Scientist: How does a minibinder grip a helical surface where exposed phenylalanines lie among acidic and basic side chains? That is the problem posed by this DUF1476 domain-containing protein from Rhodospirillales.

The target sequence is: MEDDHKKSGKKVLEERKRAFEAKYQQDEEIKFKTRNRANRLLGLWLAGKFGFGEAQTQAYAKDMIETGFADPEGAGVIAKALGDLATHGQNMSEHGLKREMERLTAIASEQIITEMLGDNA

The starting binder is: LSPEERRRRFRLILRFLRRFYQRLLRHAPPGSPEAREAERELARVERAERTDGDDDLDDIFEAYIRLI

Predicted starting complex, target first:
């Protein structure tokens, strides 16, 4: 080979296809994990507001994750949280709740990324 | 939720569990309780991958929720 840094055009295209597919798959995994983690964090945060004990807190967080499984855009999780807030006499607007969810999602993203970097070591 | 999206999400869950338990098995002492659990859970994941998971669905979701 006269130039060890060059590859055939067919090999480069195939490698780029595989890299794109791998990147896309990893991005989908990260997004899905992040959403589920954020839903758990929301459940934990709300359980604290509601004064739940340890067992009830874990059950509530689980229920929030399960609500998210059938919820492609997050509206079901928000609706459940608003209903539960009202049931527990908490005054929080949908806008305020969505802001809190954005904050919790950022936290979830940092946790998932940190965990994945550790797994790849 | 469309059937295609449901299948895609289920496969993402299976991929997570497989990677988690494969990693656990790599690092756990041979014959430990952790190694035995990882072997059982990997067998469950592999069955679900072959059968599209109809009989294992609740167990797969429960394992995922426990780890997420």
């Amino acid at each position: 080979m006269e130039d060890d840094h060059k590859k055939s055009g067919k090999k480069v295209l195939e490698e780029r296809k595989r890299a794109f597919e791998a990147k896309y798959q990893q991005d989908e995994e990260i997004k899905f994990k992040t959403r589920n983690r954020a839903n758990r964090l929301l459940g934990l945060w709300l359980a604290g507001k509601f004064g739940f004990g340890e067992a009830q807190t874990q059950a509530y967080a689980k229920d929030m994750i399960e609500t998210g499984f059938a919820d492609p855009e997050g509206a079901g999780v928000i609706a459940k949280a608003l209903g539960d807030l009202a049931t527990h006499g908490q005054n929080m607007s949908e806008h305020g709740l969505k802001r809190e969810m954005e904050r919790l999602t950022a936290i979830a993203s940092e946790q998932i990324i940190t965990e994945m970097l550790g797994d790849n070591a | 939720l469309s059937p295609e999206e449901r299948r895609r999400r289920f496969r993402l869950i299976l991929r997570f569990l497989r990677r988690f338990y494969q990693r656990l098995l790599r690092h756990a002492p041979p014959g430990s309780p952790e190694a035995r659990e990882a072997e059982r859970e990997l067998a469950r994941v592999e069955r679900a991958e072959r059968t599209d998971g109809d009989d294992d669905l609740d167990d797969i979701f429960e394992a995922y929720i426990r780890l997420i």

Colleague: Every structure here is computed, and every verdict on binding comes from a predicted interface, not a measurement.

Scientist: In binder helix 1, R23 makes a salt bridge and a backbone hydrogen bond with target D119. With R23->F, should we expect the binder to improve?

Colleague: No, expect a decline. F23 finds no lasting partner, and binder Y64 and I65 lose contact with target F69. Losing the charge pairing probably contributes.

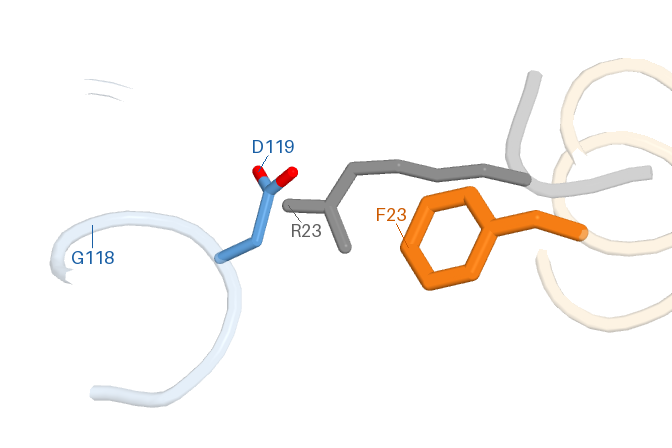
R23->F beside target G118 and D119, with the old side chain gray, the new one orange and target residues blue. These views use one predicted model apiece and draw its polar contacts as dashes; only those that persist from model to model count as bonds in the text.

Scientist: Binder R9, also in helix 1, rests against target F32 and P72, hydrogen-bonds to the F69 backbone and sits near R35. R9->K: keep or toss?

Colleague: Either, as predicted binding is unaffected, so the incumbent stays. K9 retains target F32 and remains a positive charge near R35. The lost contacts apparently matter little.

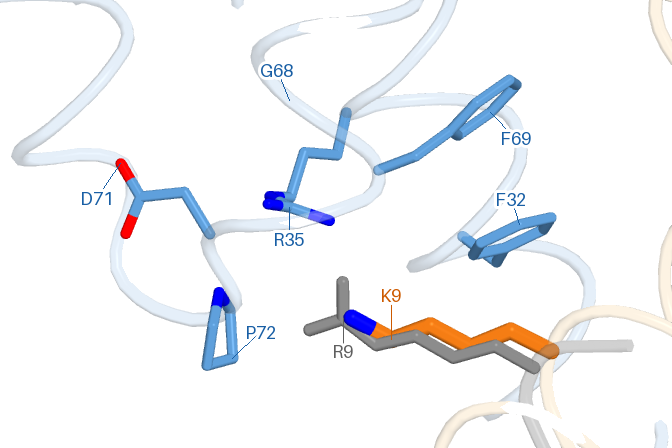
R9->K with target F32, R35, F69 and P72.

Scientist: Further along, binder R15 touches target Q25 and forms a salt bridge with E29. What would you anticipate from R15->K?

Colleague: Essentially no predicted change. Lysine lets go of target Q25 but preserves the salt bridge, which may be enough.

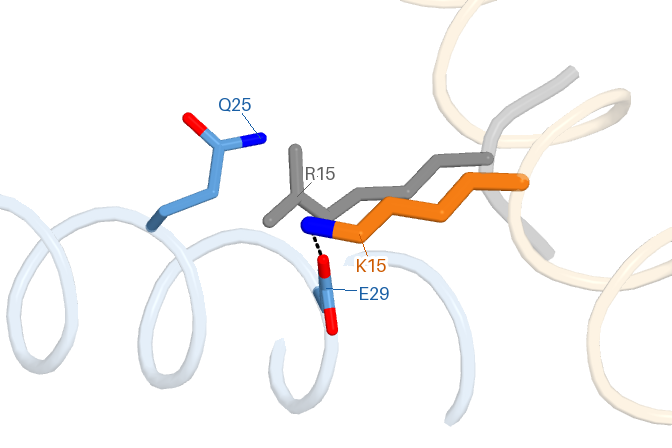
R15->K with target Q25 and E29.

Scientist: Return to binder R9, beside target F32, P72 and R35. True or false: the R9->M mutant would outperform the incumbent.

Colleague: True, it is predicted to, and it becomes the incumbent. M9 lies against target F32 and F69. It likely suits those rings while removing the repulsion from R35 that arginine and lysine share.

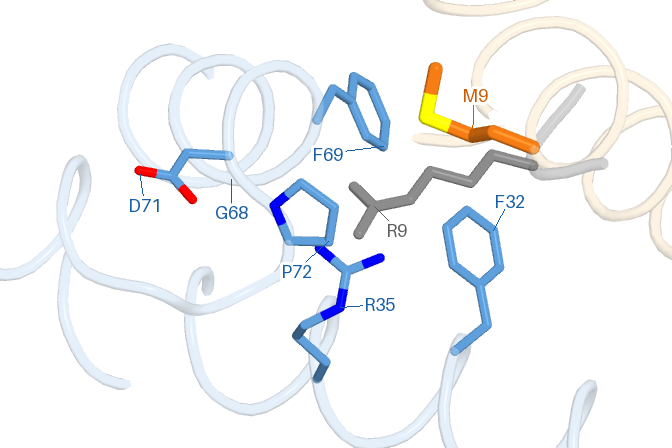
R9->M with target F32, R35, F69 and P72.

Scientist: Binder L12, in helix 1, contacts target E28, E29 and F32. Does L12->A gain or lose affinity?

Colleague: It loses a great deal of predicted affinity, and the mutant cannot be placed reliably on the target. Alanine is probably too short to cover target F32.

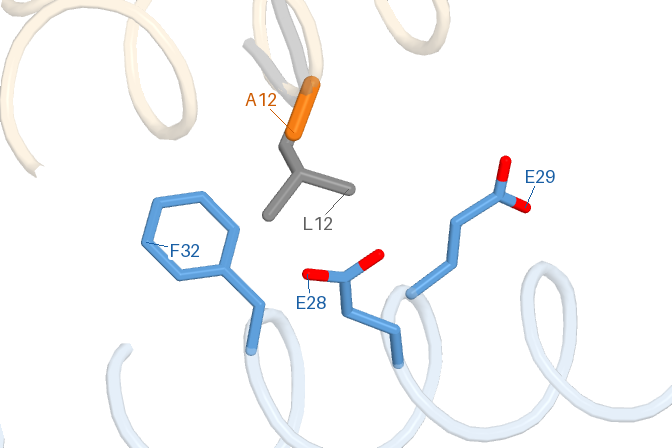
L12->A laid onto the earlier design's pose, with target E28, E29 and F32.

Scientist: In binder helix 3, F61 and Y64 both touch target F69, and Y64 also meets F32 and hydrogen-bonds to N36. Should we expect improvement from F61->M with Y64->F?

Colleague: Yes, improvement is expected, and both mutations carry forward. M61 lies along target K62 and E66, while F64 keeps the tyrosine's neighbours without its hydrogen bond. The binder shifts: its L1 and R6 reach target E66, its R8 leaves target E28, and its M9 leaves target F32. The new seating may explain the gain, but neither mutation can be credited alone.

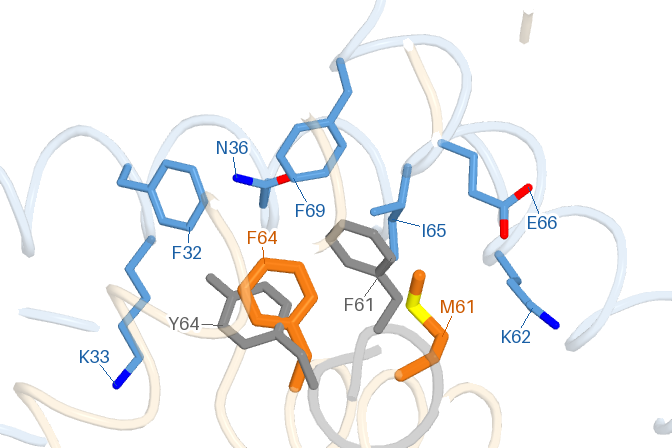
F61->M and Y64->F with target F32, N36, K62, E66 and F69.

Scientist: Binder F64 now touches target F32, N36 and F69, and nearby binder L67 makes a backbone hydrogen bond to target K33. F64->Y with L67->A: keep or toss?

Colleague: Toss; predicted binding worsens. Y64 regains the hydrogen bond to target N36, A67 has no stable contact, and the binder moves, pulling its L1 and R6 off target E66. That loss may outweigh the bond, though either mutation could be responsible.

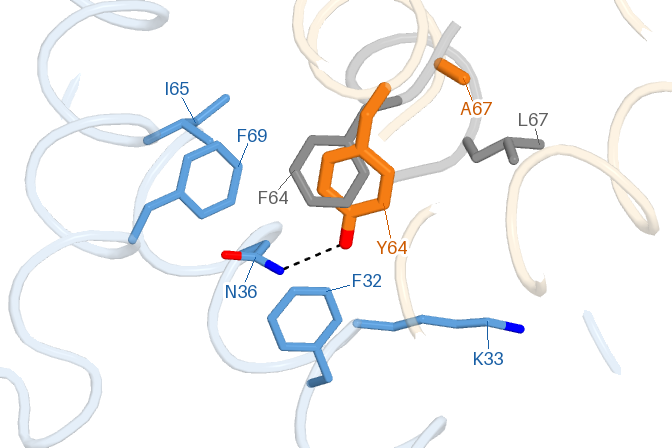
F64->Y and L67->A with target F32, K33, N36 and F69.

Scientist: In helix 1, binder M9 touches target E66 and F69, and binder R19 touches target Q25 and E29. What would you anticipate from M9->L with R19->Y?

Colleague: A predicted decline. L9 contacts target F32 and F69, while Y19 only grazes target E29. The binder again shifts away from target E66, a plausible cost that cannot be assigned to one mutation.

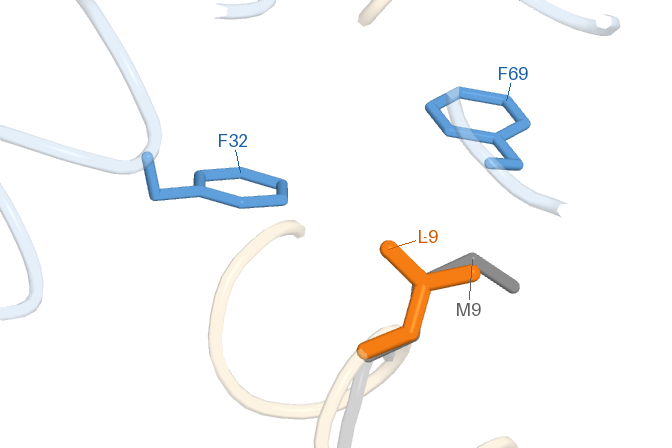
M9->L with target F32 and F69, the old binder laid onto the new pose.

Scientist: Take binder L67 alone, with its backbone bond to target K33. True or false: L67->V would beat the incumbent.

Colleague: False, the two are predicted to tie, so leucine stays. V67 merely brushes target K33 and R37, suggesting that the bond is dispensable.

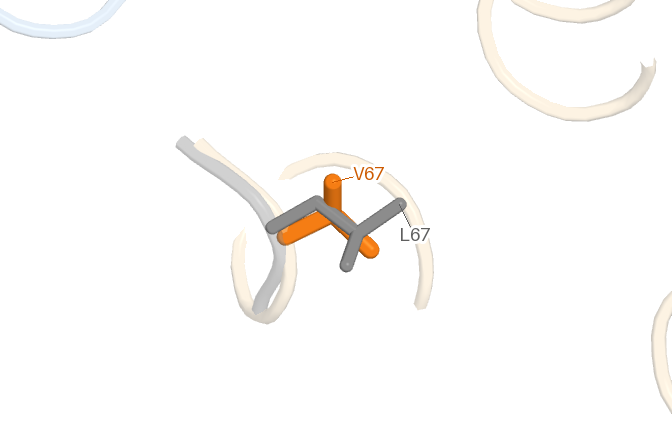
L67->V, with no target residue close enough to draw.

Scientist: Binder E5, in helix 1, grazes target A70, and binder A28, in a loop, has no regular partner. Does E5->Q with A28->V gain or lose affinity?

Colleague: Neither; modelled affinity is conserved. Q5 still grazes target A70 and V28 stays free, so both seem too peripheral to matter.

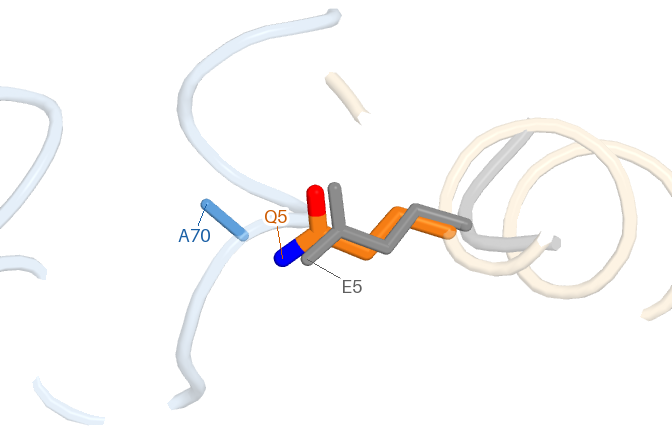
E5->Q with target A70.

Scientist: Binder H27, in helix 1, holds no persistent contact, while L67 has its bond to target K33. Should H27->R with L67->V improve the binder?

Colleague: No, expect no meaningful change. R27 just reaches target N120, and V67 skims target K33 and R37. Such light contacts probably add little.

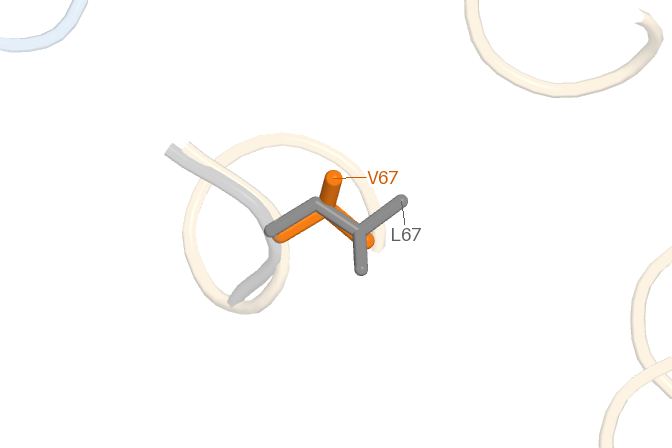
L67->V, with no target residue near enough to appear.

Scientist: The binder's I65, in helix 3, sits against K62 and I65 of the target. I65->V: keep or toss?

Colleague: Toss; computed binding worsens. V65 keeps both partners, but the binder shifts, and its L1, R6 and M9 all lose target E66 despite gains around F32. Isoleucine's extra carbon may help set how the binder sits.

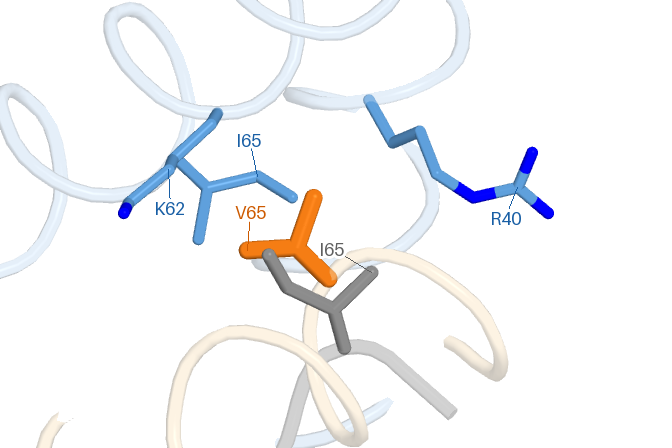
Binder I65->V with target R40, K62 and I65.

Scientist: What would you anticipate from H27->R alone, given that this binder histidine has no settled partner?

Colleague: Essentially no change in predicted binding. R27 hydrogen-bonds to target N120, but a bond at the interface's edge may do little more than replace one to water.

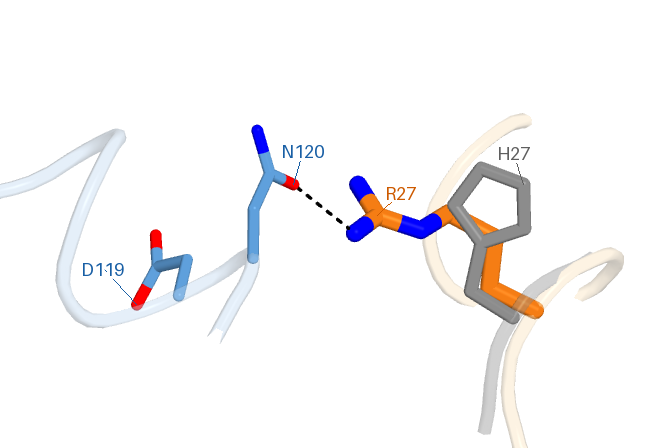
H27->R with target D119 and N120.

Scientist: In the incumbent, R23 pairs with target E29, and F64 nestles against target F32, N36 and F69. True or false: R23->Y with F64->H would outperform it.

Colleague: False, it is predicted to underperform badly, with no trustworthy bound arrangement. Removing a salt bridge and putting a polar ring among phenylalanines could both hurt, and their effects cannot be separated.

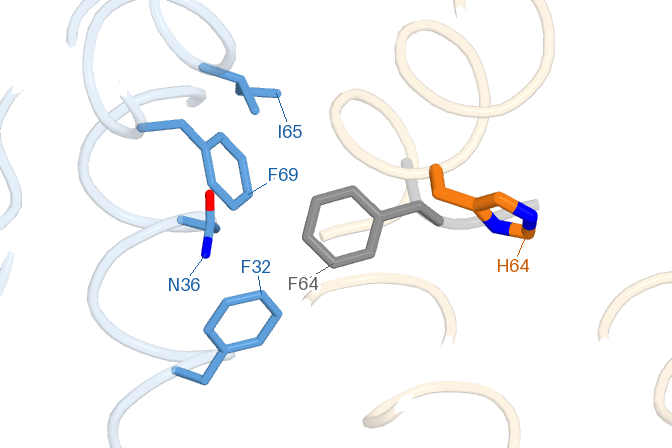
F64->H laid onto the earlier design's pose, with target F32, N36, I65 and F69.

Scientist: Binder D56 lies in a loop without consistent target contact. Does D56->K gain or lose affinity?

Colleague: Neither; predicted affinity holds. K56 finds no partner either, so the charge reversal is probably too distant to register.

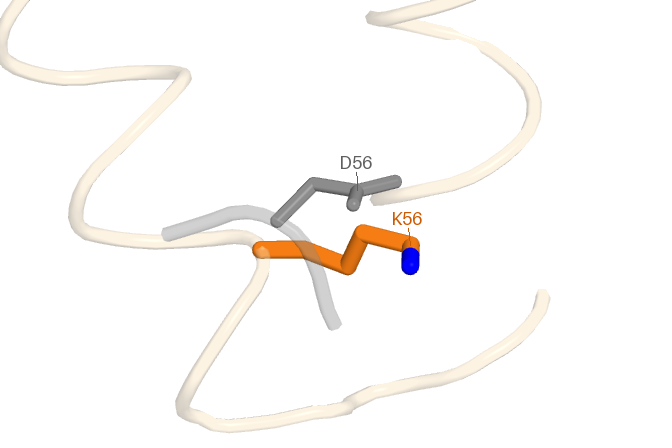
D56->K, with no target residue within drawing range.

Scientist: Binder F16, in helix 1, covers target E29, F32 and K33. The binder's terminal I68 touches target K33, N36 and I65, and its backbone hydrogen-bonds to R37 and R40. Should we expect improvement from F16->K with I68->V?

Colleague: No, expect a steep decline. No dependable pose emerges. Lysine may sacrifice aromatic packing and repel target K33, and valine may fill less space, but neither mutation is tested alone.

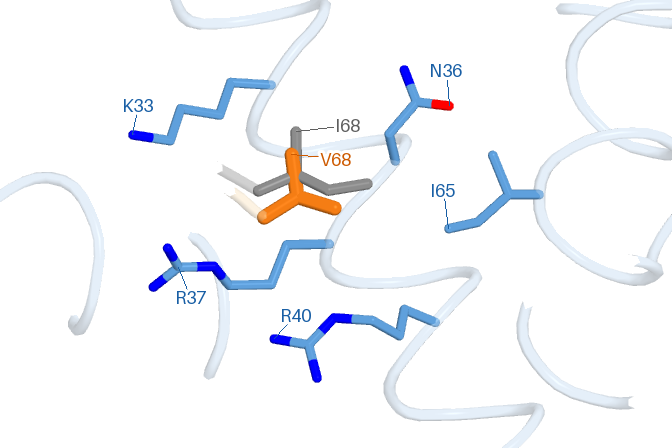
I68->V with target K33, N36, R37, R40 and I65.

Scientist: Which design comes out best overall?

Colleague: The one carrying R9->M, F61->M and Y64->F, predicted to bind far better than the start.

Its sequence is: LSPEERRRMFRLILRFLRRFYQRLLRHAPPGSPEAREAERELARVERAERTDGDDDLDDIMEAFIRLI

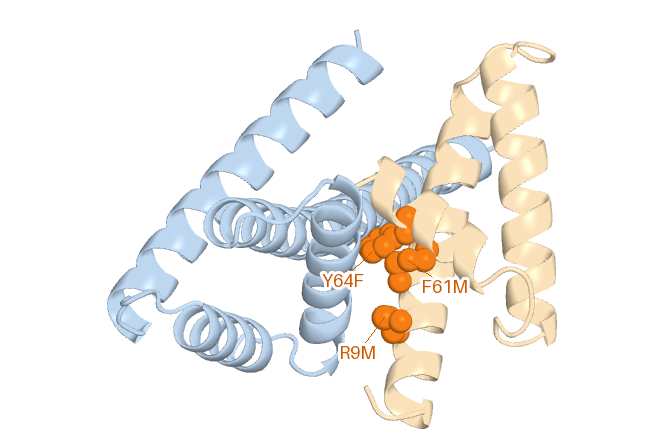
The whole final complex, with the target pale blue, the binder pale orange and side chains that differ from the start as orange spheres.

Scientist: What does this target want from a binder?

Colleague: The predictions favor a nonpolar cover over target F32 and F69, supplied by binder M9, L12, I13, F16 and F64, with M61, I65 and I68 packing alongside. Single mutations support methionine over a positive charge at binder position 9, leucine over alanine at 12, and isoleucine over valine at 65. Support for F16, M61, F64 and I68 comes from paired mutations, so it is less certain.

Around that patch, they favor binder arginines facing target acids: R6 with E66, and R23 with E29. Avoid shrinking the central side chains, probably avoid making them polar, and watch for shifts away from target E66, which repeatedly accompany weaker predicted binding. The substitutions at binder positions 5, 15, 27, 28 and 56, like valine at 67, are tolerated but bring no predicted gain.